Swapping side chains on a nanobody against a RelE/ParE family toxin

The target, a type II toxin-antitoxin system RelE/ParE family toxin from Methylobacterium: MAIGIHNPDAADRLYDRLEQRAETLRQHPKMGPRRPDIRPTARVLVDPPYLILYEITPDTDDEPVDAVQIVAVLDGRKDLSLGI

The starting nanobody: QVQLQESGGGLVQAGGSLRLSCAASGNISSLYSMGWYRQAPGKERELVASIRNTGRTKYADSVKGRFTISRDNAKNTVYLQMNSLKPEDTAVYYCAAIPNPLRISVKNPGLDADYWGQGTQVTVSS

A model of the two together, with the target as the first chain:
């Protein structure tokens, strides 16, 4: 996920997009459905063309969330049908 | 463990200039933005300026055109050049390392920094 040095404009666009999504996740950290088929603790936010994988802390359904951690950004334009 | 050490604060007359430095020790991921926050007595800590690993900068509206953030990756040091200083700029200035959008504090919005310096006082006399 450290793409900034090789292509700074692309990295800045991704970071700007993630910052915009970060405010949504801050307000609604449990909005993404759990996806244990991808990663045991993962939730997914769909942000076309991307899938944003994230985790919450604490990882429960019924406690206030302290933090969100984005763990991967997947490009849905690739052949992700193999990932179902 | 990462440690951040500020320097360059002091007393200056209105209209004057100061340059703050922040030296980082330890391993800081290239995904971190570096930033300067300030806190005046009785006020909340606020972001003044930040710089991404890409070089993209952001500034609070109150300092645009007067302050410039820059980064020297070889020295692992971040600078804040403060020109045309006003008494309203009087505050303790803190260096911070901000995880670039991979970690989001829900509990404390606007204080997403993982590491903080101890602060350096800037006092602008009229």
């Amino acid at each position: 996920m450290a793409i900034g040095i090789h292509n700074p404009d692309a990295a800045d666009r991704l970071y700007d997009r993630l910052e915009q999504r970060a405010e949504t996740l801050r307000q609604h950290p449990k909005m993404g459905p759990r996806r244990p088929d991808i990663r045991p603790t993962a939730r997914v936010l769909v942000d076309p063309p991307y899938l944003i994988l994230y985790e919450i802390t604490p990882d429960t359904d019924d406690e206030p969330v302290d933090a969100v951690q984005i763990v991967a950004v997947l490009d849905g334009r690739k052949d992700l049908s193999l990932g179902i | 463990q990462v440690q951040l050490q500020e320097s360059g604060g002091g007393l200056v007359q209105a209209g004057g200039s100061l340059r703050l430095s922040c030296a980082a020790s330890g391993n800081i991921s290239s995904l971190y933005s570096m930033g300067w926050y300030r806190q005046a007595p009785g006020k909340e800590r606020e972001l003044v300026a930040s710089i991404r690993n890409t070089g993209r900068t952001k500034y609070a509206d109150s300092v645009k055109g007067r302050f410039t953030i820059s980064r020297d990756n070889a020295k692992n040091t971040v600078y804040l050049q403060m020109n045309s200083l006003k008494p309203e700029d009087t505050a303790v200035y803190y260096c911070a390392a901000i995880p670039n959008p991979l970690r989001i504090s829900v509990k404390n919005p606007g204080l997403d920094a993982d590491y903080w310096g101890q602060g350096t006082q800037v006092t602008v006399s009229s």

The site combines a helical surface, bearing the target's Asp12, Tyr15, Asp16, Glu19 and Arg26, with a strand running from Asp66 to Val71. The nanobody's CDR2 loop faces the acidic residues, while CDR3 follows the strand. Numbering is sequential along each chain, rather than by an antibody scheme.

All structures and binding effects here are computed, and none has been tested experimentally. Each candidate is made from and compared with the working design, the best so far. Swapped residues are always the binder's.

1. Q: What follows from Arg56Tyr in CDR2 with Pro101Arg, Leu102Asn and Lys107Arg in CDR3? A: The calculation disfavors the set. Originally, Arg56 forms a salt bridge with the target's Asp16, Pro101 rests against its Tyr15 and Leu18, and Leu102 and Lys107 hydrogen-bond to its strand through their backbones. The candidate has no reliable placement, so lost charge pairing and a disturbed loop are only possible explanations.

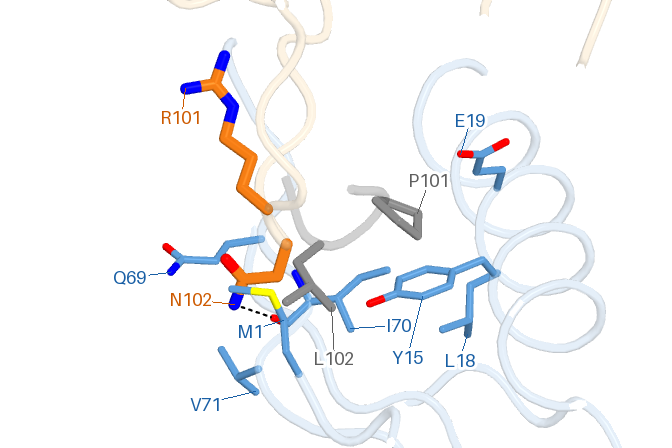
Leu102Asn and Pro101Arg near the target's Tyr15, Leu18 and Ile70, with old side chains gray, new ones orange and target residues blue. Only one of the repeated predictions is pictured each time, with dashes for its possible hydrogen bonds; the text follows the consensus of the predictions, so the two can differ.

2. Q: How do Arg103Thr and Val106Lys fare in CDR3? A: By the model, this candidate is less likely to bind, and its position is uncertain. Arg103 only grazes the target, whereas Val106 nestles against target residues Val65, Asp66 and Ala67. A long, charged lysine may suit that spot poorly.

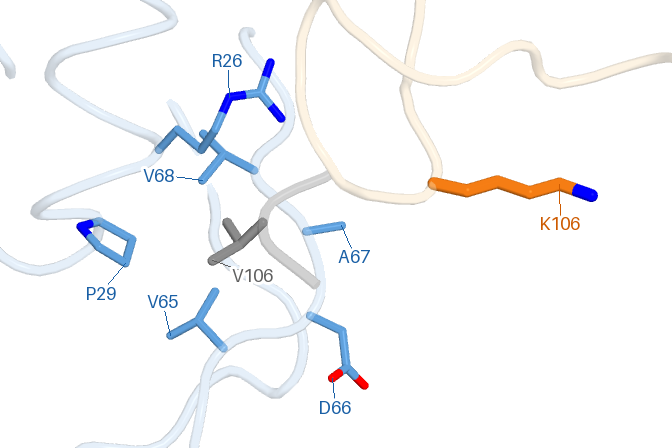
Val106Lys, overlaid on the earlier pose, near the target's Val65, Asp66 and Ala67.

3. Q: What about Thr54Asp in CDR2 with Asn100Tyr, Leu102Lys and Gly110Ala in CDR3? A: They are predicted to be tolerated, with no clear gain, and are not kept. Tyr100 extends its contact from the target's Tyr15 to Leu18, and Lys102 preserves the backbone bonds to Gln69 and Ile70. However, Asp54 trades threonine's hydrogen bond to Asp12 for like charge near the target's Asp12 and Asp16. Position 110 stays out of contact. Gains and losses may cancel.

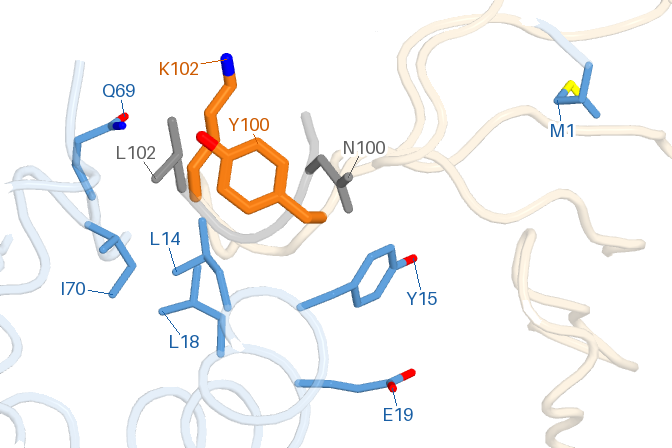
Leu102Lys and Asn100Tyr near the target's Tyr15, Leu18 and Ile70.

4. Q: What happens with Arg52Lys in CDR2 plus Pro101Ser, Leu102Asn and Ile104Phe in CDR3? A: The combination is predicted to be damaging. Arg52 pairs with the target's Asp12, Asp16 and Glu19, and Ile104 sits among its Ala22, Arg26 and Val68. Lysine keeps the charge but lacks arginine's broad hydrogen-bonding head. With no dependable pose, no single swap can be blamed.

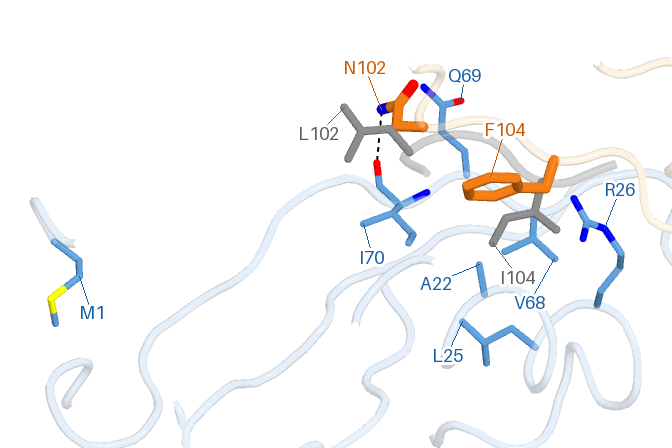
Ile104Phe and Leu102Asn near the target's Ala22, Arg26 and Ile70.

5. Q: How does CDR2 respond to Thr54Tyr and Arg56Leu? A: This pair is disfavored by the calculation, which finds no convincing complex. Both original residues touch the target's Asp12. Leucine cannot reproduce the salt bridge to Asp16, and tyrosine may be too bulky for threonine's place beside the target's Pro8.

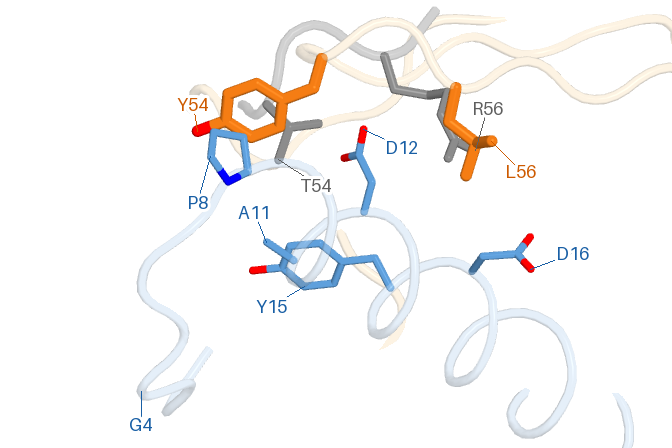
Thr54Tyr and Arg56Leu near the target's Pro8, Asp12 and Asp16.

6. Q: What is the effect of Arg52Tyr and Arg56Tyr in CDR2? A: Binding becomes less likely, by the model, and the placement is unresolved. Tyrosines can donate hydrogen bonds, but they lack the positive charge that presumably suits the arginines to the target's Asp12, Asp16 and Glu19.

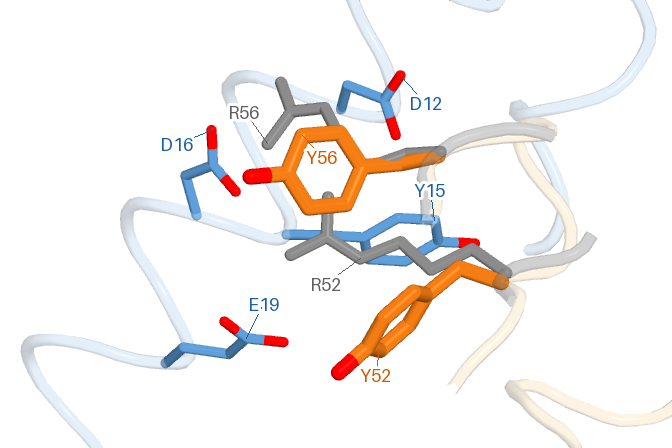
Arg52Tyr and Arg56Tyr, overlaid on the earlier pose, near the target's Asp12, Asp16 and Glu19.

7. Q: How do Arg56Glu in CDR2 and Val106Tyr in CDR3 compare? A: The predicted effect is damaging. Glutamate reverses the charge facing the target's Asp16, while tyrosine replaces a compact side chain against the strand. Repulsion and crowding are both plausible, though no trustworthy pose shows either.

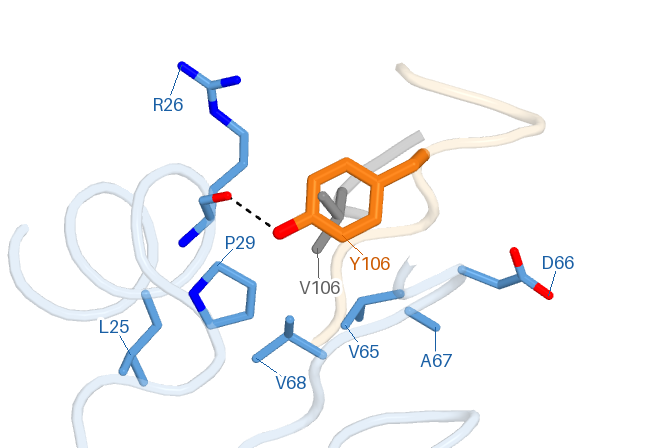
Val106Tyr near the target's Arg26, Val65 and Asp66.

8. Q: What comes of Arg56Tyr with Lys58Thr in CDR2? A: The calculation disfavors them and cannot settle on a placement. The original residues form salt bridges with the target's Asp16 and Glu19, respectively. Neutral replacements probably match this acidic surface less well.

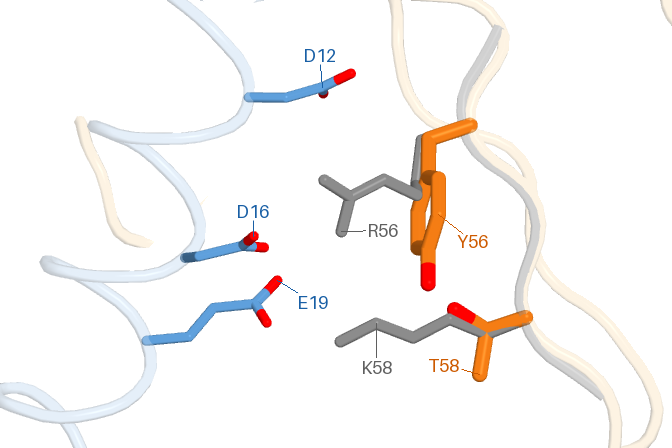
Arg56Tyr and Lys58Thr, overlaid on the earlier pose, near the target's Asp16 and Glu19.

9. Q: And Arg52Asn in CDR2 with Arg103Ile in CDR3? A: This candidate is less likely to bind, by the model, with its pose left in doubt. Since Arg103 makes little contact, suspicion falls on position 52, where asparagine has neither the reach nor the charge to span the target's acidic residues.

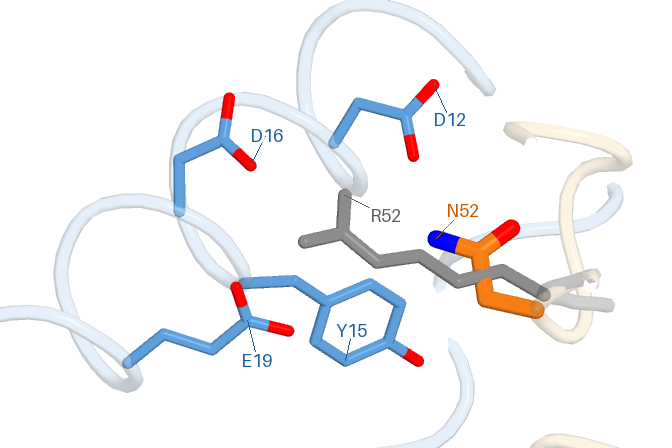
Arg52Asn, overlaid on the earlier pose, near the target's Asp12, Tyr15 and Asp16.

10. Q: How does CDR3 take Pro101Tyr, Leu102Asp, Val106Phe and Lys107Arg? A: Together they are predicted to be damaging, and no credible arrangement emerges. Backbone bonds to the target's Ile70 and Asp66 hold the original stretch in place. Removing a rigid proline and adding bulky rings could upset that alignment.

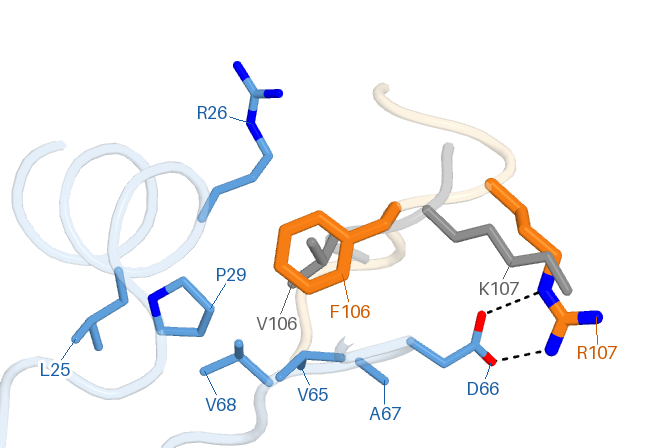
Val106Phe and Lys107Arg near the target's Val65, Asp66 and Ala67.

11. Q: What do Arg52Tyr in CDR2 and Ile104His in CDR3 do? A: The pair is disfavored by the calculation. It removes the charge behind Arg52's salt bridges and puts a polar ring in isoleucine's niche by the target's Ala22 and Val68. The pose is too uncertain to separate these effects, and the starting nanobody remains the working design.

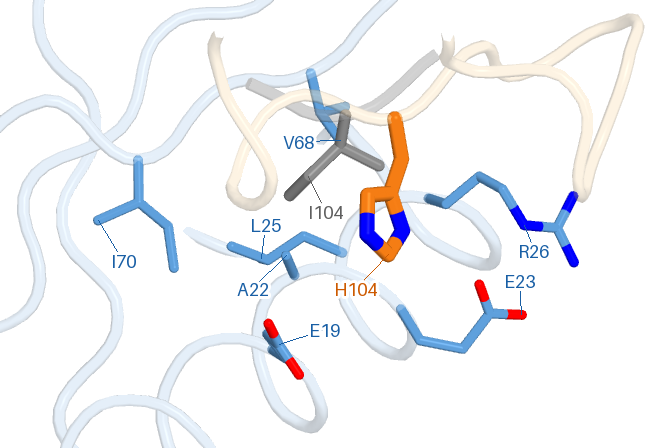
Ile104His near the target's Ala22, Arg26 and Val68.

12. Q: What results from Leu31Val in CDR1 and Pro109Asp in CDR3? A: The calculation strongly favors this candidate, which becomes the working design. Leu31 touches the target's Ala2 and Pro109 skims its Arg26, but neither replacement makes lasting contact. Instead the binder shifts, bringing its Tyr32 against the target's Tyr15 and into a hydrogen bond with Glu19, while some CDR3 contacts lapse. The benefit seems indirect, and the contacts do not fully explain its size.

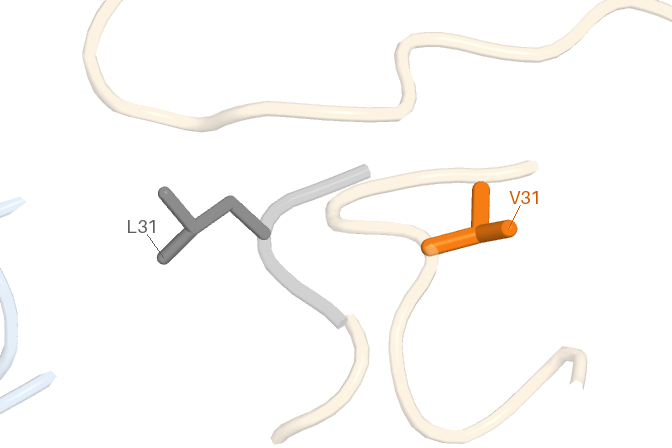
Leu31Val, with the old binder overlaid on the new pose and no target residue near enough to draw.

13. Q: What about Met34Val in CDR1 with Ile98Arg, Pro99Ala and Asp109Pro in CDR3? A: These are predicted to be advantageous, and all carry forward. The restored Pro109 leans on the target's Arg26, while the other swapped positions have no stable contact before or after. The binder shifts again, moving its Pro101 from the target's Tyr15 to Gln69 and Val71. The swaps may reshape the loops, but their shares are unknown.

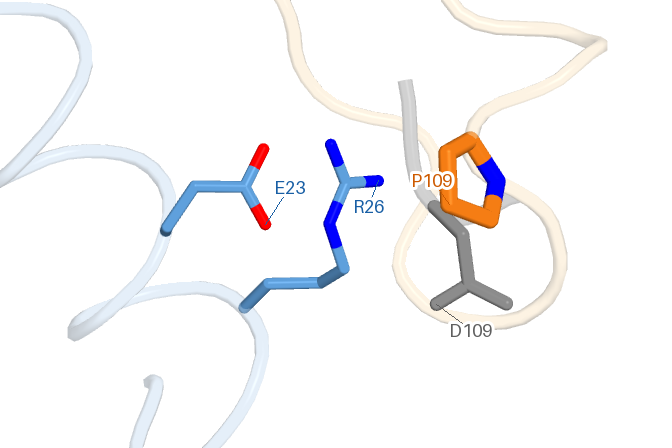
Asp109Pro near the target's Glu23 and Arg26.

14. Q: How do Val31Phe in CDR1 and Ile104Tyr in CDR3 fare? A: By the model, the result is more likely to bind, and it becomes the working design. Position 31 stays out of contact. Tyr104 keeps the backbone bond to the target's Val68, lies against Ala22, Arg26 and Ile70, and hydrogen-bonds to Glu19. The binder's Arg98 takes over pairing with Glu19 from Arg52 and Lys58. A ring with a polar tip seems suited to this niche, though the swap is not tested alone.

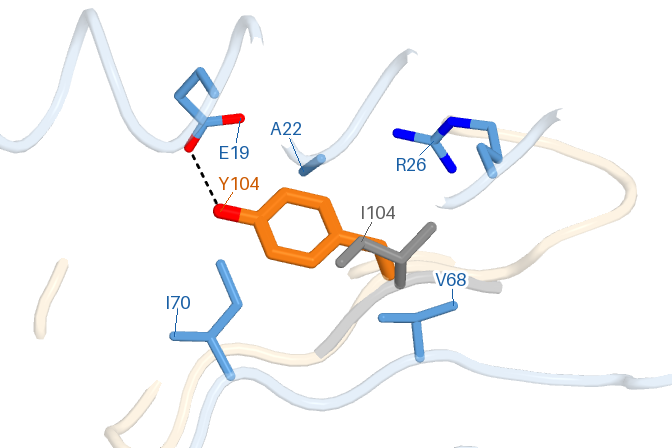
Ile104Tyr among the target's Glu19, Ala22, Arg26 and Ile70.

15. Q: What follows from Thr54Ser in CDR2 with Arg103Lys, Tyr104Ser and Asp112Phe in CDR3? A: The set is predicted to be severely damaging, with no reliable pose. Serine cannot fill Tyr104's niche, and phenylalanine cannot replace Asp112's salt bridge to the target's Arg26. These probably outweigh the milder swaps beside the target's Asp12 and Ala67.

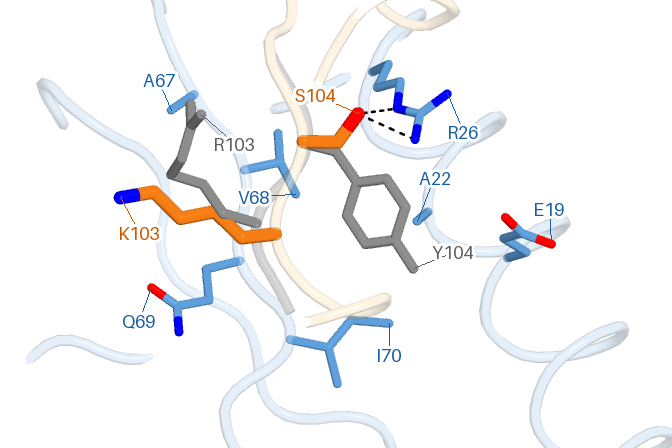
Tyr104Ser and Arg103Lys near the target's Glu19, Ala22 and Ala67.

16. Q: What is the outcome of Arg52Pro in CDR2 and Asp112His in CDR3? A: The calculation strongly disfavors them. Neither new residue holds a contact, so the original salt bridges to the target's Asp12, Asp16 and Arg26 vanish. The binder shifts, and its Thr54 loses the target's Pro8 and Asp12. New CDR3 contacts apparently cannot compensate.

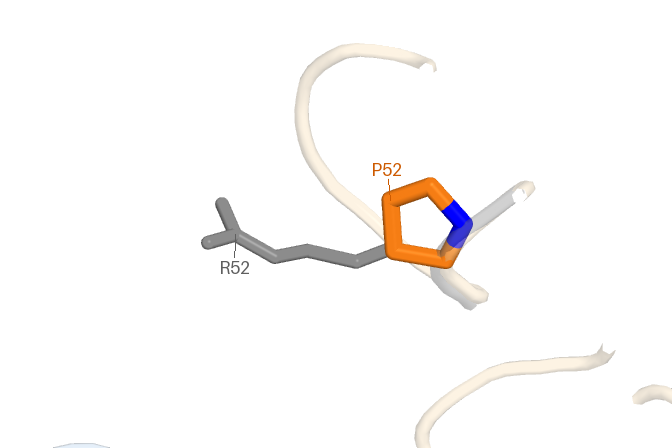
Arg52Pro, with the old binder overlaid on the new pose and no target residue near enough to draw.

17. Q: How do Arg56Asn in CDR2 and Val106Asn in CDR3 perform? A: They leave the design less likely to bind, by the model. Asn56 still touches the target's Asp12 but forms no salt bridges. Asn106 gains hydrogen bonds to the target backbone at Arg26 and Val65 but gives up contact with Ala67. The target's Glu19 returns from Arg98 and Tyr104 to Arg52 and Lys58. The added hydrogen bonds seem not to repay the losses.

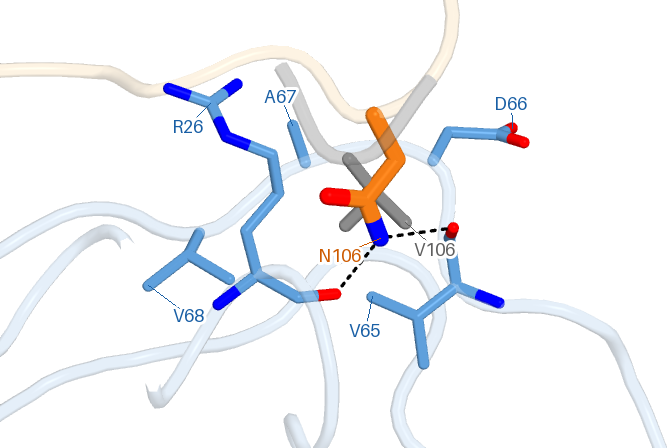
Val106Asn near the target's Arg26, Val65 and Asp66.

18. Q: What happens with Arg52His in CDR2 plus Tyr104Asn, Val106Met and Asp112Gln in CDR3? A: The prediction is heavily damaging. His52 offers only a hydrogen bond to the target's Asp16, Asn104 no longer reaches Glu19 or Ile70, and Gln112 merely brushes Arg26. Met106 extends to the target's Pro29, but this seems a small return for the lost salt bridges and aromatic contact.

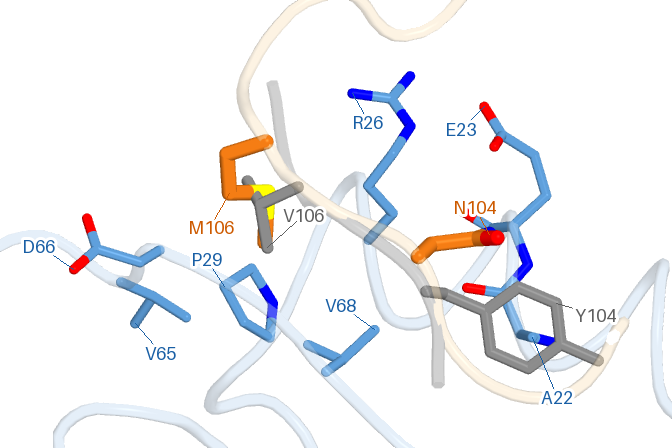
Tyr104Asn and Val106Met near the target's Ala22, Arg26 and Pro29.

The best design overall is candidate 14, strongly favored over the start by the calculation and with a confidently modeled interface. Its net swaps are Leu31Phe, Met34Val, Ile98Arg, Pro99Ala and Ile104Tyr.

Its sequence: QVQLQESGGGLVQAGGSLRLSCAASGNISSFYSVGWYRQAPGKERELVASIRNTGRTKYADSVKGRFTISRDNAKNTVYLQMNSLKPEDTAVYYCAARANPLRYSVKNPGLDADYWGQGTQVTVSS

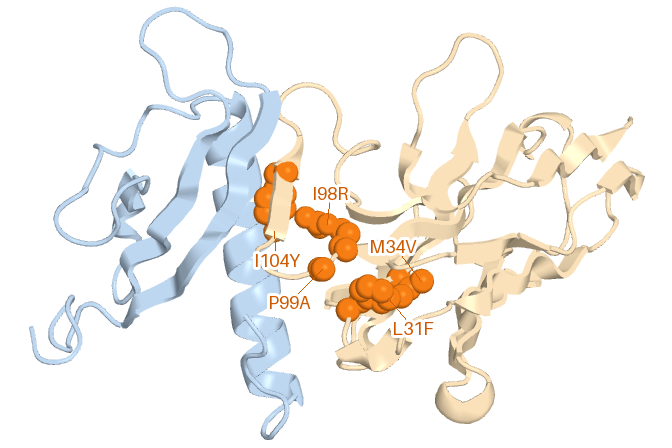
The final complex, with the target pale blue, the binder pale orange and side chains that differ from the start as orange spheres.

What does this target want from a binder? The predictions favor arginines at binder positions 52 and 56 facing the target's Asp12 and Asp16, with a small hydrogen-bonding Thr54 alongside. The target's Glu19 is met by the binder's Tyr32, Arg98 and Tyr104, and its Arg26 by Pro109 and the acidic Asp112. Along the strand, the favored design makes backbone bonds from positions 102, 104 and 106, with Pro101 beside them, a space-filling tyrosine at 104 and a compact, nonpolar valine at 106.

The predictions argue against replacing either CDR2 arginine, neutralizing Asp112, shrinking Tyr104, or making position 106 bulky or polar. They also favor exploring loop positions with little direct contact, where swaps can accompany a better modeled pose. Because every candidate combines swaps, these preferences for individual positions remain inferences.